# Fitting a minibinder to a positively charged maturase surface

How does a small protein recognize a surface crowded with arginine and lysine? These side chains are long, mobile and comfortable in water, and here they lie interspersed with aliphatic and aromatic residues. That is the problem posed by this site on a maturase from Blautia, which we approach with a 67-residue helical minibinder.

Target sequence: MKVPKKSLDKVKKKVRKLTSRKWSVSNSYKAKKIAEVVRGWINYFKIGSILTVSRKLDTVIRYRFRMCIWKHWKNPKTRYKNLVKMGISKKNARCAAGFHGYARVCRTKTVCYAMSNARLKKFGLLSAEEYLCKARCQVN

Starting binder: GRSISRRELRRILEREIERSSRAEAYEYFGSYGWSDEEIEDQFEDFYEDFEDDIYDEAERRADFILN

This is the structural model for those sequences.
Amino acid sequence: MKVPKKSLDKVKKKVRKLTSRKWSVSNSYKAKKIAEVVRGWINYFKIGSILTVSRKLDTVIRYRFRMCIWKHWKNPKTRYKNLVKMGISKKNARCAAGFHGYARVCRTKTVCYAMSNARLKKFGLLSAEEYLCKARCQVN
Amino acid sequence: GRSISRRELRRILEREIERSSRAEAYEYFGSYGWSDEEIEDQFEDFYEDFEDDIYDEAERRADFILN
Repeated sequence: MKVPKKSLDKVKKKVRKLTSRKWSVSNSYKAKKIAEVVRGWINYFKIGSILTVSRKLDTVIRYRFRMCIWKHWKNPKTRYKNLVKMGISKKNARCAAGFHGYARVCRTKTVCYAMSNARLKKFGLLSAEEYLCKARCQVN
Repeated sequence: GRSISRRELRRILEREIERSSRAEAYEYFGSYGWSDEEIEDQFEDFYEDFEDDIYDEAERRADFILN
């Protein structure tokens, strides 16, 4: 079963709203609402051919959630300190903390390494791919 | 001063920053196997994010050049 384009566009739109840096709720609450939307979508389409789409949805979700975290840190000093705590070298942390642009900095290897998939998962960010695989295994 | 207005300079910088931001996005999403069409769709979906970033960076660069 292929996912209709309209359904894919709808879930992408919901994810965009839930990861908005202009939405004044905690990042934990954003992660909770994202999980509700993604679980519902995956449960409906899990028998379909959605593995690649689920991986791409994860890419968008993680990218935008990193921007929300970056905004939560607010200033370069806090961003530097948190990056160093996450294992980034002082040189690379200083470079990233002085970077201009939420979208651009969150595409760098530095931020992607610091805000790894594992750390985002520990924070509570659901992986669509992982949930899909779990949901399919429960068929039996 | 300069023969180019701050507003004209900012618009030139915005176009340059948008172009480089698109190139960076192609590199990033391309590494995850996204097609050019899919990347352009994401650029449209992320327009608000890119617009704010581009404007702010163009302002900073204009300040540096003019001051």

All the structures and binding effects we discuss are computed predictions, with no laboratory measurement behind them. Each round edits the incumbent, the best design so far, and edits are kept only when the variant comes out ahead.

## Round 1: W34K

We begin by replacing the binder's loop residue Trp34 with lysine. The starting design has no reliable placement on the target, so its contacts are unknown. The edit is predicted to impair binding, and the variant is equally hard to place.

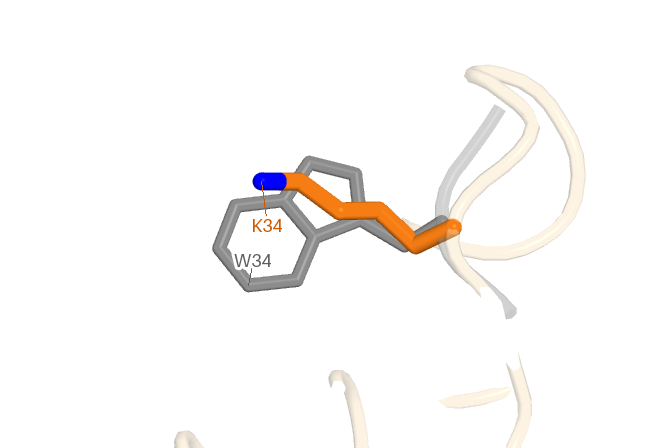
W34K, with the old binder overlaid on the new pose, the old side chain gray and the new one orange; target residues, blue in other close-ups, are too distant to draw. These views use one predicted model apiece and draw its polar contacts as dashes; a bond that most other predictions lack is treated as absent in the text.

## Round 2: E24Y and A25Y

Glu24 and Ala25, neighbors in the binder's first helix, both become tyrosine. The pair comes out behind in the prediction. Without a dependable pose, we cannot tell whether lost charge or added bulk matters.

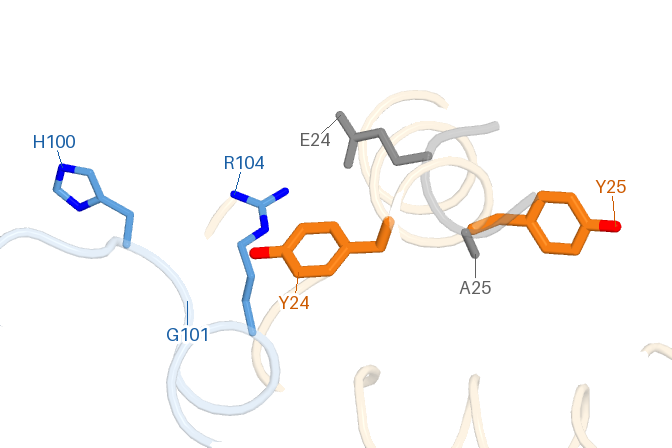
E24Y and A25Y near target His100, Gly101 and Arg104, with the old binder overlaid on the new pose.

## Round 3: Y28H and D53Q

Now histidine replaces Tyr28 in the binder's first helix, and glutamine replaces Asp53 in its second. The combination is computed to be unfavorable. Docking remains uncertain, and neither edit can be singled out.

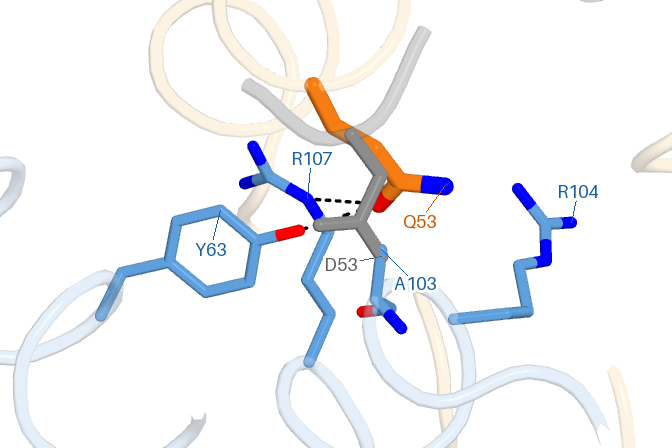
D53Q near target Tyr63, Ala103, Arg104 and Arg107, with the old binder overlaid on the new pose.

## Round 4: Y32N and F46Q

Here each binder helix trades an aromatic ring for a polar amide, at Tyr32 and Phe46. Together the edits are predicted to impair binding. Losing hydrophobic surface may be responsible, though we have no trustworthy contacts to check.

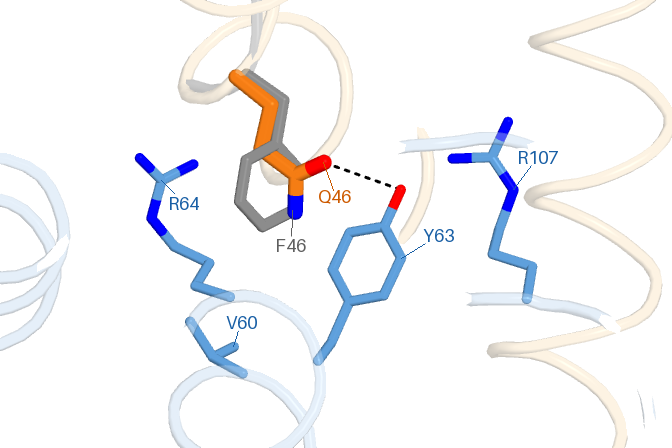
F46Q near target Val60, Tyr63, Arg64 and Arg107.

## Round 5: Y28Q

The binder's Tyr28 changes alone this time, to glutamine. This variant comes out behind in the prediction. Its placement is unresolved, but the result suggests that the ring is useful.

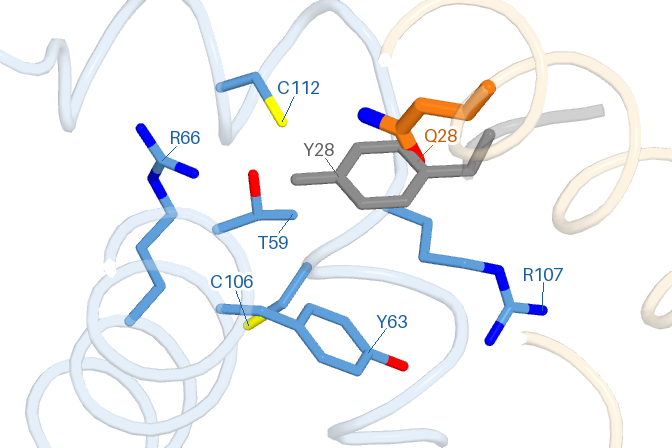
Y28Q amid target Thr59, Tyr63, Arg66, Arg107 and Cys112.

## Round 6: S21Y

Next, the small Ser21 in the binder's first helix grows into tyrosine. The edit is predicted to improve binding, giving us a new incumbent. A credible pose now emerges, with Tyr21 against target Arg104. A broad ring plausibly offers arginine a resting surface that serine cannot.

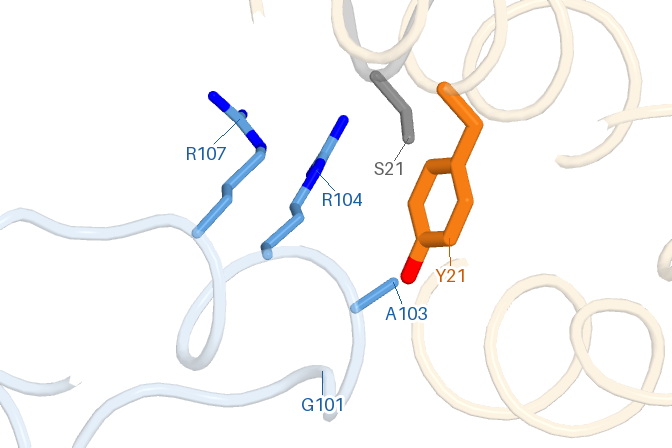
S21Y beside target Gly101, Ala103, Arg104 and Arg107.

## Round 7: F50N

Phe50, in the binder's second helix, rests on target Ala103 and becomes asparagine. The change is computed to be unfavorable. Asn50 only grazes target Arg21 and Ala103, while binder Phe46 leaves target Arg16 and Val60. The ring at position 50 may hold the surrounding interface in register.

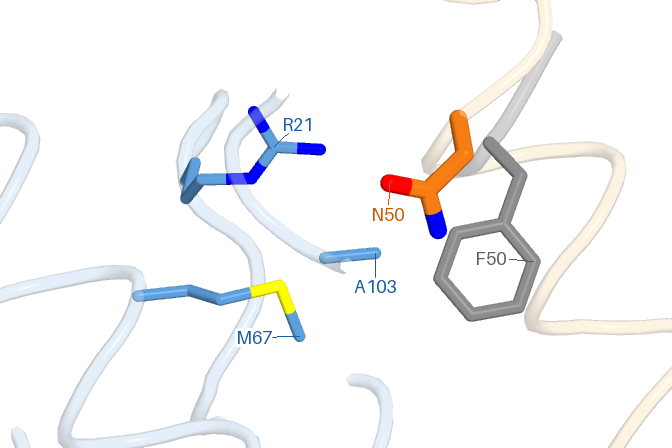
F50N with target Arg21, Met67 and Ala103.

## Round 8: E57K

Glu57, on the same binder helix, forms a salt bridge with target Arg104. With lysine in its place, the design comes out far behind in the prediction. The defined pose disappears, probably because attraction has turned into repulsion.

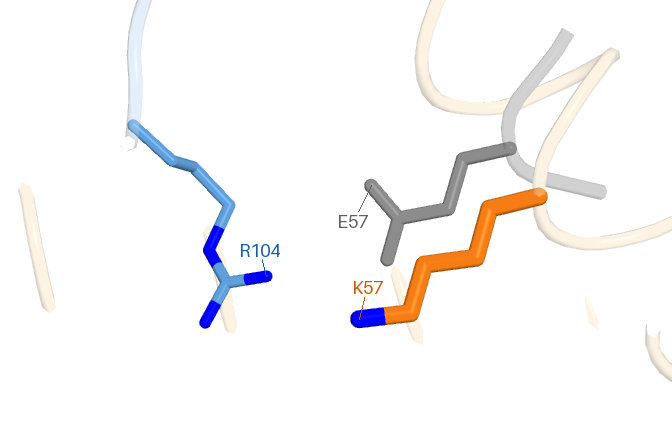
E57K beside target Arg104.

## Round 9: Y21S and E24D

Binder Tyr21, which lies against target Arg104, returns to serine. Binder Glu24, salt-bridged to target Arg104 and Arg107, shortens to aspartate. These edits are predicted to impair binding, and the placement becomes unreliable again. That fits losing the benefit of Tyr21, although the shorter acid could contribute.

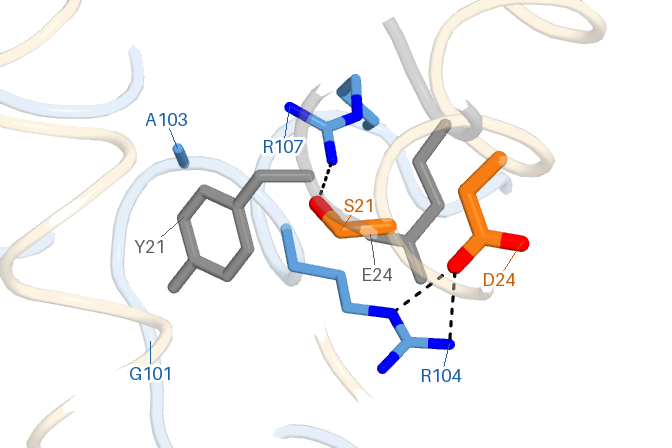
Y21S and E24D with target Gly101, Ala103, Arg104 and Arg107.

## Round 10: E38R

Early in the binder's second helix, Glu38 lies along target Lys56 and pairs with its charge. Arginine here is computed to be strongly unfavorable. No convincing pose survives, and the likely cause is a positive side chain confronting that lysine.

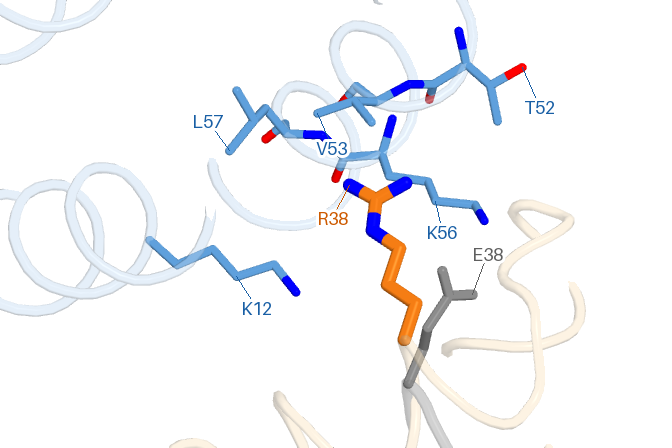
E38R overlaid on the earlier pose, near target Lys12, Thr52, Val53, Lys56 and Leu57.

## Round 11: F46Y

The binder's Phe46 nestles against target Arg16, Val60 and Arg64, and tyrosine adds just a hydroxyl. The variant comes out ahead in the prediction and becomes the incumbent. Tyr46 touches the same residues, so the contacts do not explain the gain. Perhaps a polar tip suits a ring flanked by arginines.

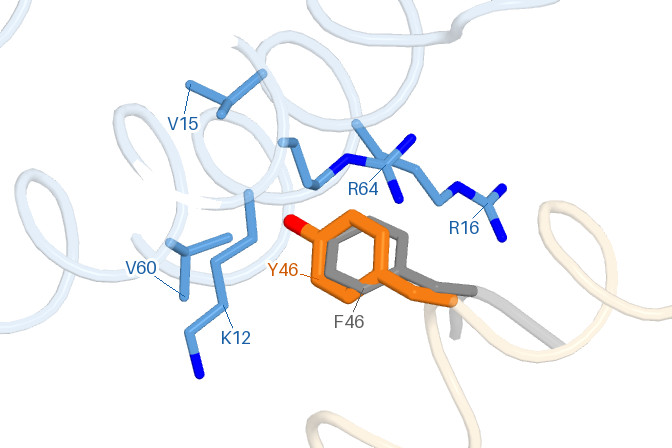
F46Y among target Lys12, Val15, Arg16, Val60 and Arg64.

## Round 12: Q42M and Y47K

In the binder's second helix, Gln42, which brushes target Val60, becomes methionine, and Tyr47, which has no lasting target contact, becomes lysine. The pair is computed to be favorable, and both edits stay.

Neither new side chain engages the target consistently. Elsewhere, binder Tyr28 gains a hydrogen bond to target Arg66, binder Asp49 pairs with target Lys22, and binder Glu57 settles against target Arg104, while some other contacts lapse. The benefit seems indirect, and we cannot assign it to either edit.

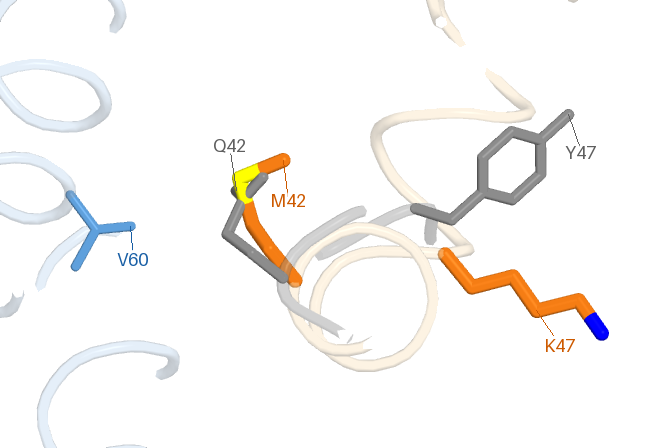
Q42M and Y47K with target Val60.

## Round 13: F50N

Asparagine again replaces binder Phe50, which in this incumbent has no persistent target partner. The edit is predicted to impair binding severely. Asn50 scarcely reaches target Ala103, and binder Trp34, Glu38 and Tyr46 lose their packing against target Thr59, Lys56 and Arg16, respectively. We can infer that Phe50 supports the binder's shape, so a residue may matter without steadily touching the target.

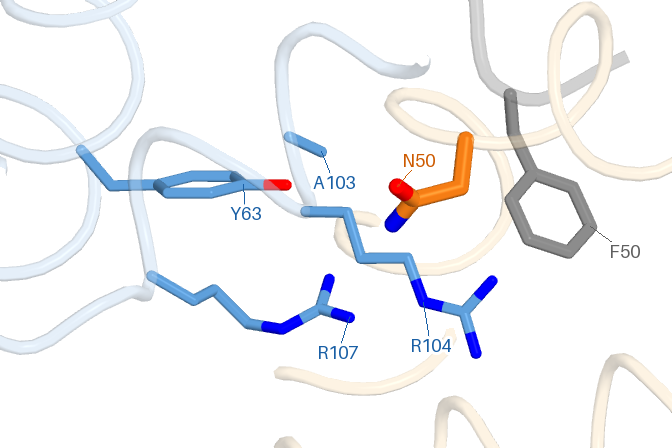
F50N near target Tyr63, Ala103, Arg104 and Arg107.

## Round 14: D53N

Binder Asp53 makes a salt bridge with target Arg21, and asparagine keeps its shape while removing the charge. The design comes out far behind in the prediction. Asn53 lies against target Tyr102 and Ala103, apparently a poor substitute for the lost ion pair.

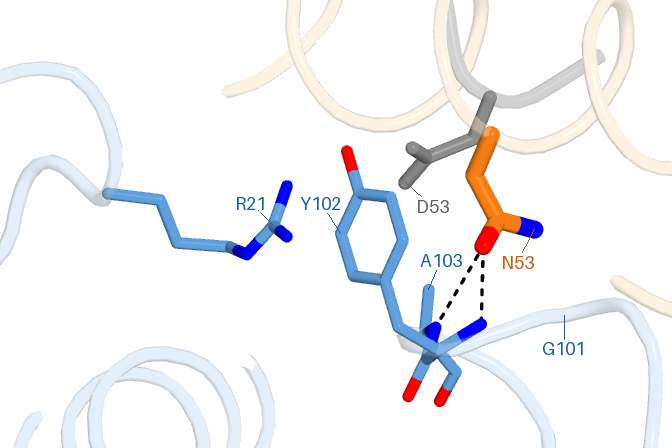
D53N with target Arg21, Gly101, Tyr102 and Ala103.

## Round 15: Y46F

Binder Tyr46, seated on target Arg16, Val60 and Arg64, goes back to phenylalanine. This is computed to be highly unfavorable. The ring keeps its partners, yet the contacts gained in round 12 vanish. The hydroxyl may help position the binder, although no direct contact shows how.

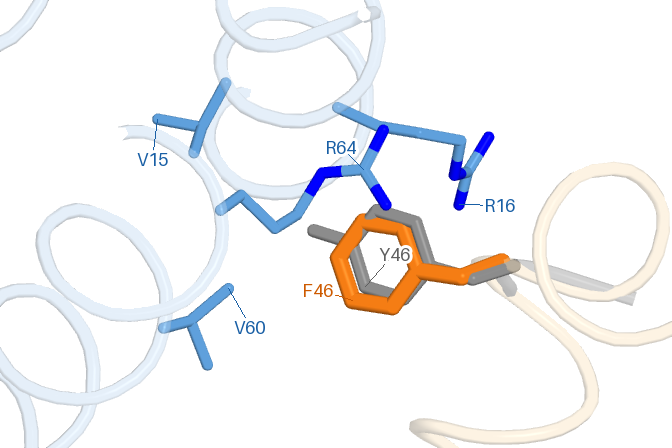
Y46F among target Val15, Arg16, Val60 and Arg64.

## Round 16: E24V

Valine replaces binder Glu24, the acid that bridges target Arg104 and Arg107. In the prediction, the variant comes out behind. Val24 rests against those arginines, and binder Glu27 picks up a salt bridge to target Arg107, but this seems not to repay the charge lost at position 24.

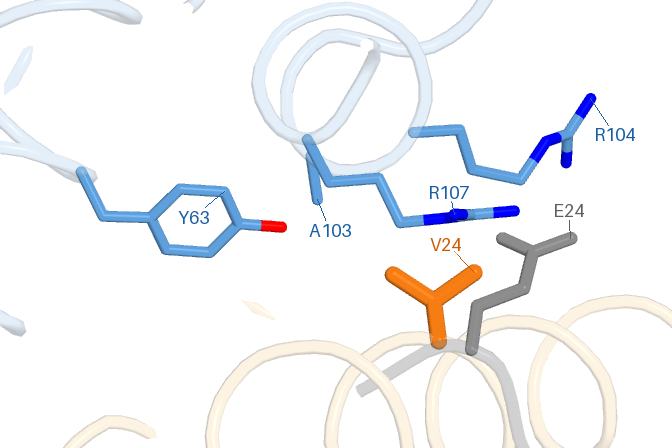
E24V with target Tyr63, Ala103, Arg104 and Arg107.

## Round 17: R60V

Late in the binder's second helix, Arg60 leans on target His100. Changing it to valine is predicted to impair binding. Val60 keeps that contact, while binder Asp49 loses its bridge to target Lys22. A short, branched side chain may suit this helical position poorly.

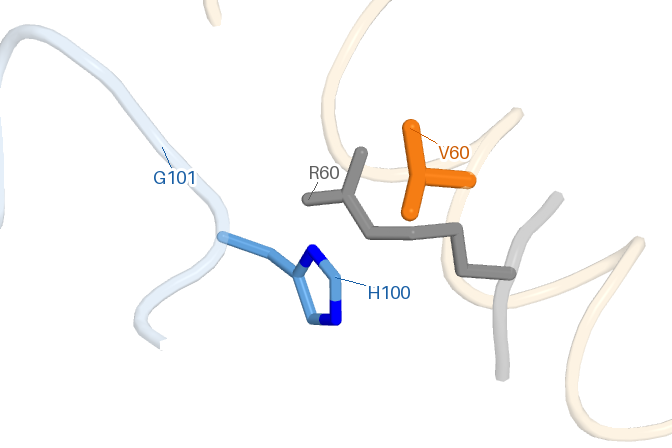
R60V beside target His100 and Gly101.

## Round 18: R60Q

The same binder Arg60, still against target His100, now becomes glutamine. This edit is computed to be favorable and joins the incumbent. Gln60 retains the histidine contact and hydrogen-bonds to the backbone of target Gly101, while binder Glu48 and Asp49 gain salt bridges to target Arg16. Valine also removes the positive charge, so the advantage more likely comes from glutamine's reach and amide group.

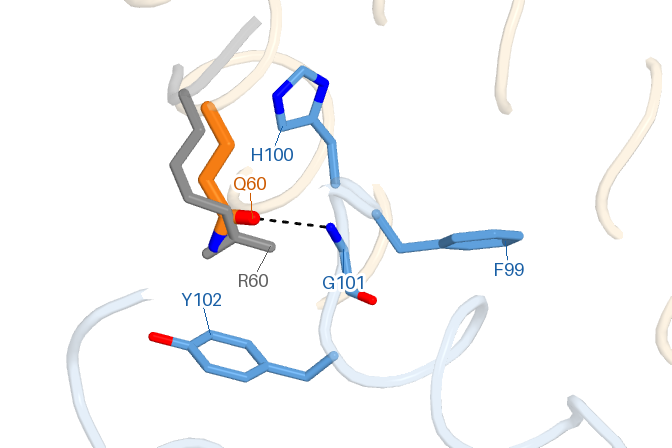
R60Q near target Phe99, His100, Gly101 and Tyr102, with the old binder overlaid on the new pose.

## Round 19: E24D

Binder Glu24, paired with target Arg104 and Arg107, shortens to aspartate, this time alone. The variant comes out behind in the prediction. Asp24 bridges only to target Arg104, and binder Asp56 loses hold of target Arg21 and Tyr102. With charge unchanged, length appears to be what matters.

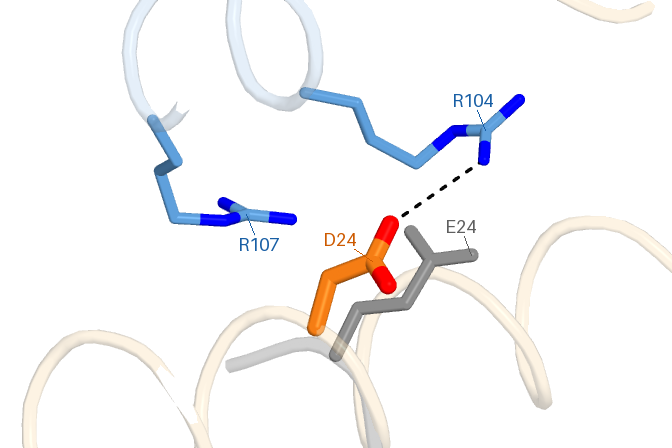
E24D beside target Arg104 and Arg107.

## The design carrying S21Y, Q42M, F46Y, Y47K and R60Q

The incumbent from round 18 is our best design overall. It comes out far ahead of the start in the prediction, with a confidently modelled interface.

Final binder: GRSISRRELRRILEREIERSYRAEAYEYFGSYGWSDEEIEDMFEDYKEDFEDDIYDEAEQRADFILN

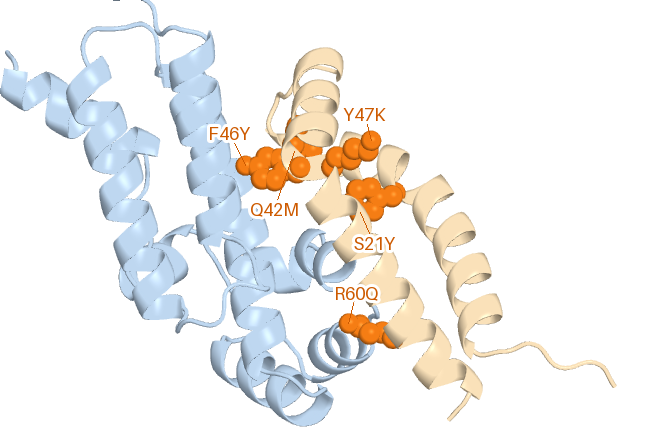
The final complex, with the target pale blue, the binder pale orange and side chains that differ from the start as orange spheres.

## What this target wants from a binder

The predictions favor acids placed to meet particular positive charges. Binder Glu38, Asp53 and Glu57 pair with target Lys56, Arg21 and Arg104, respectively, and binder Glu24 has the length to span target Arg104 and Arg107. Binder acids at 45, 48, 49, 52 and 56 extend this network, though no round edits them.

They also favor aromatic residues on the binder: tyrosine at 21, tyrosine over phenylalanine at 46, and Phe50 as a probable structural support. Binder Tyr28, Phe29, Tyr32 and Trp34 cover the patch around target Thr59, Val60 and Tyr63. At binder position 60, glutamine is preferred, probably for its bond to the target's loop backbone.

The edits to avoid, by these predictions, are those that reverse or neutralize the paired acids, shorten binder Glu24, or exchange the binder's interface and supporting rings for polar, nonaromatic side chains.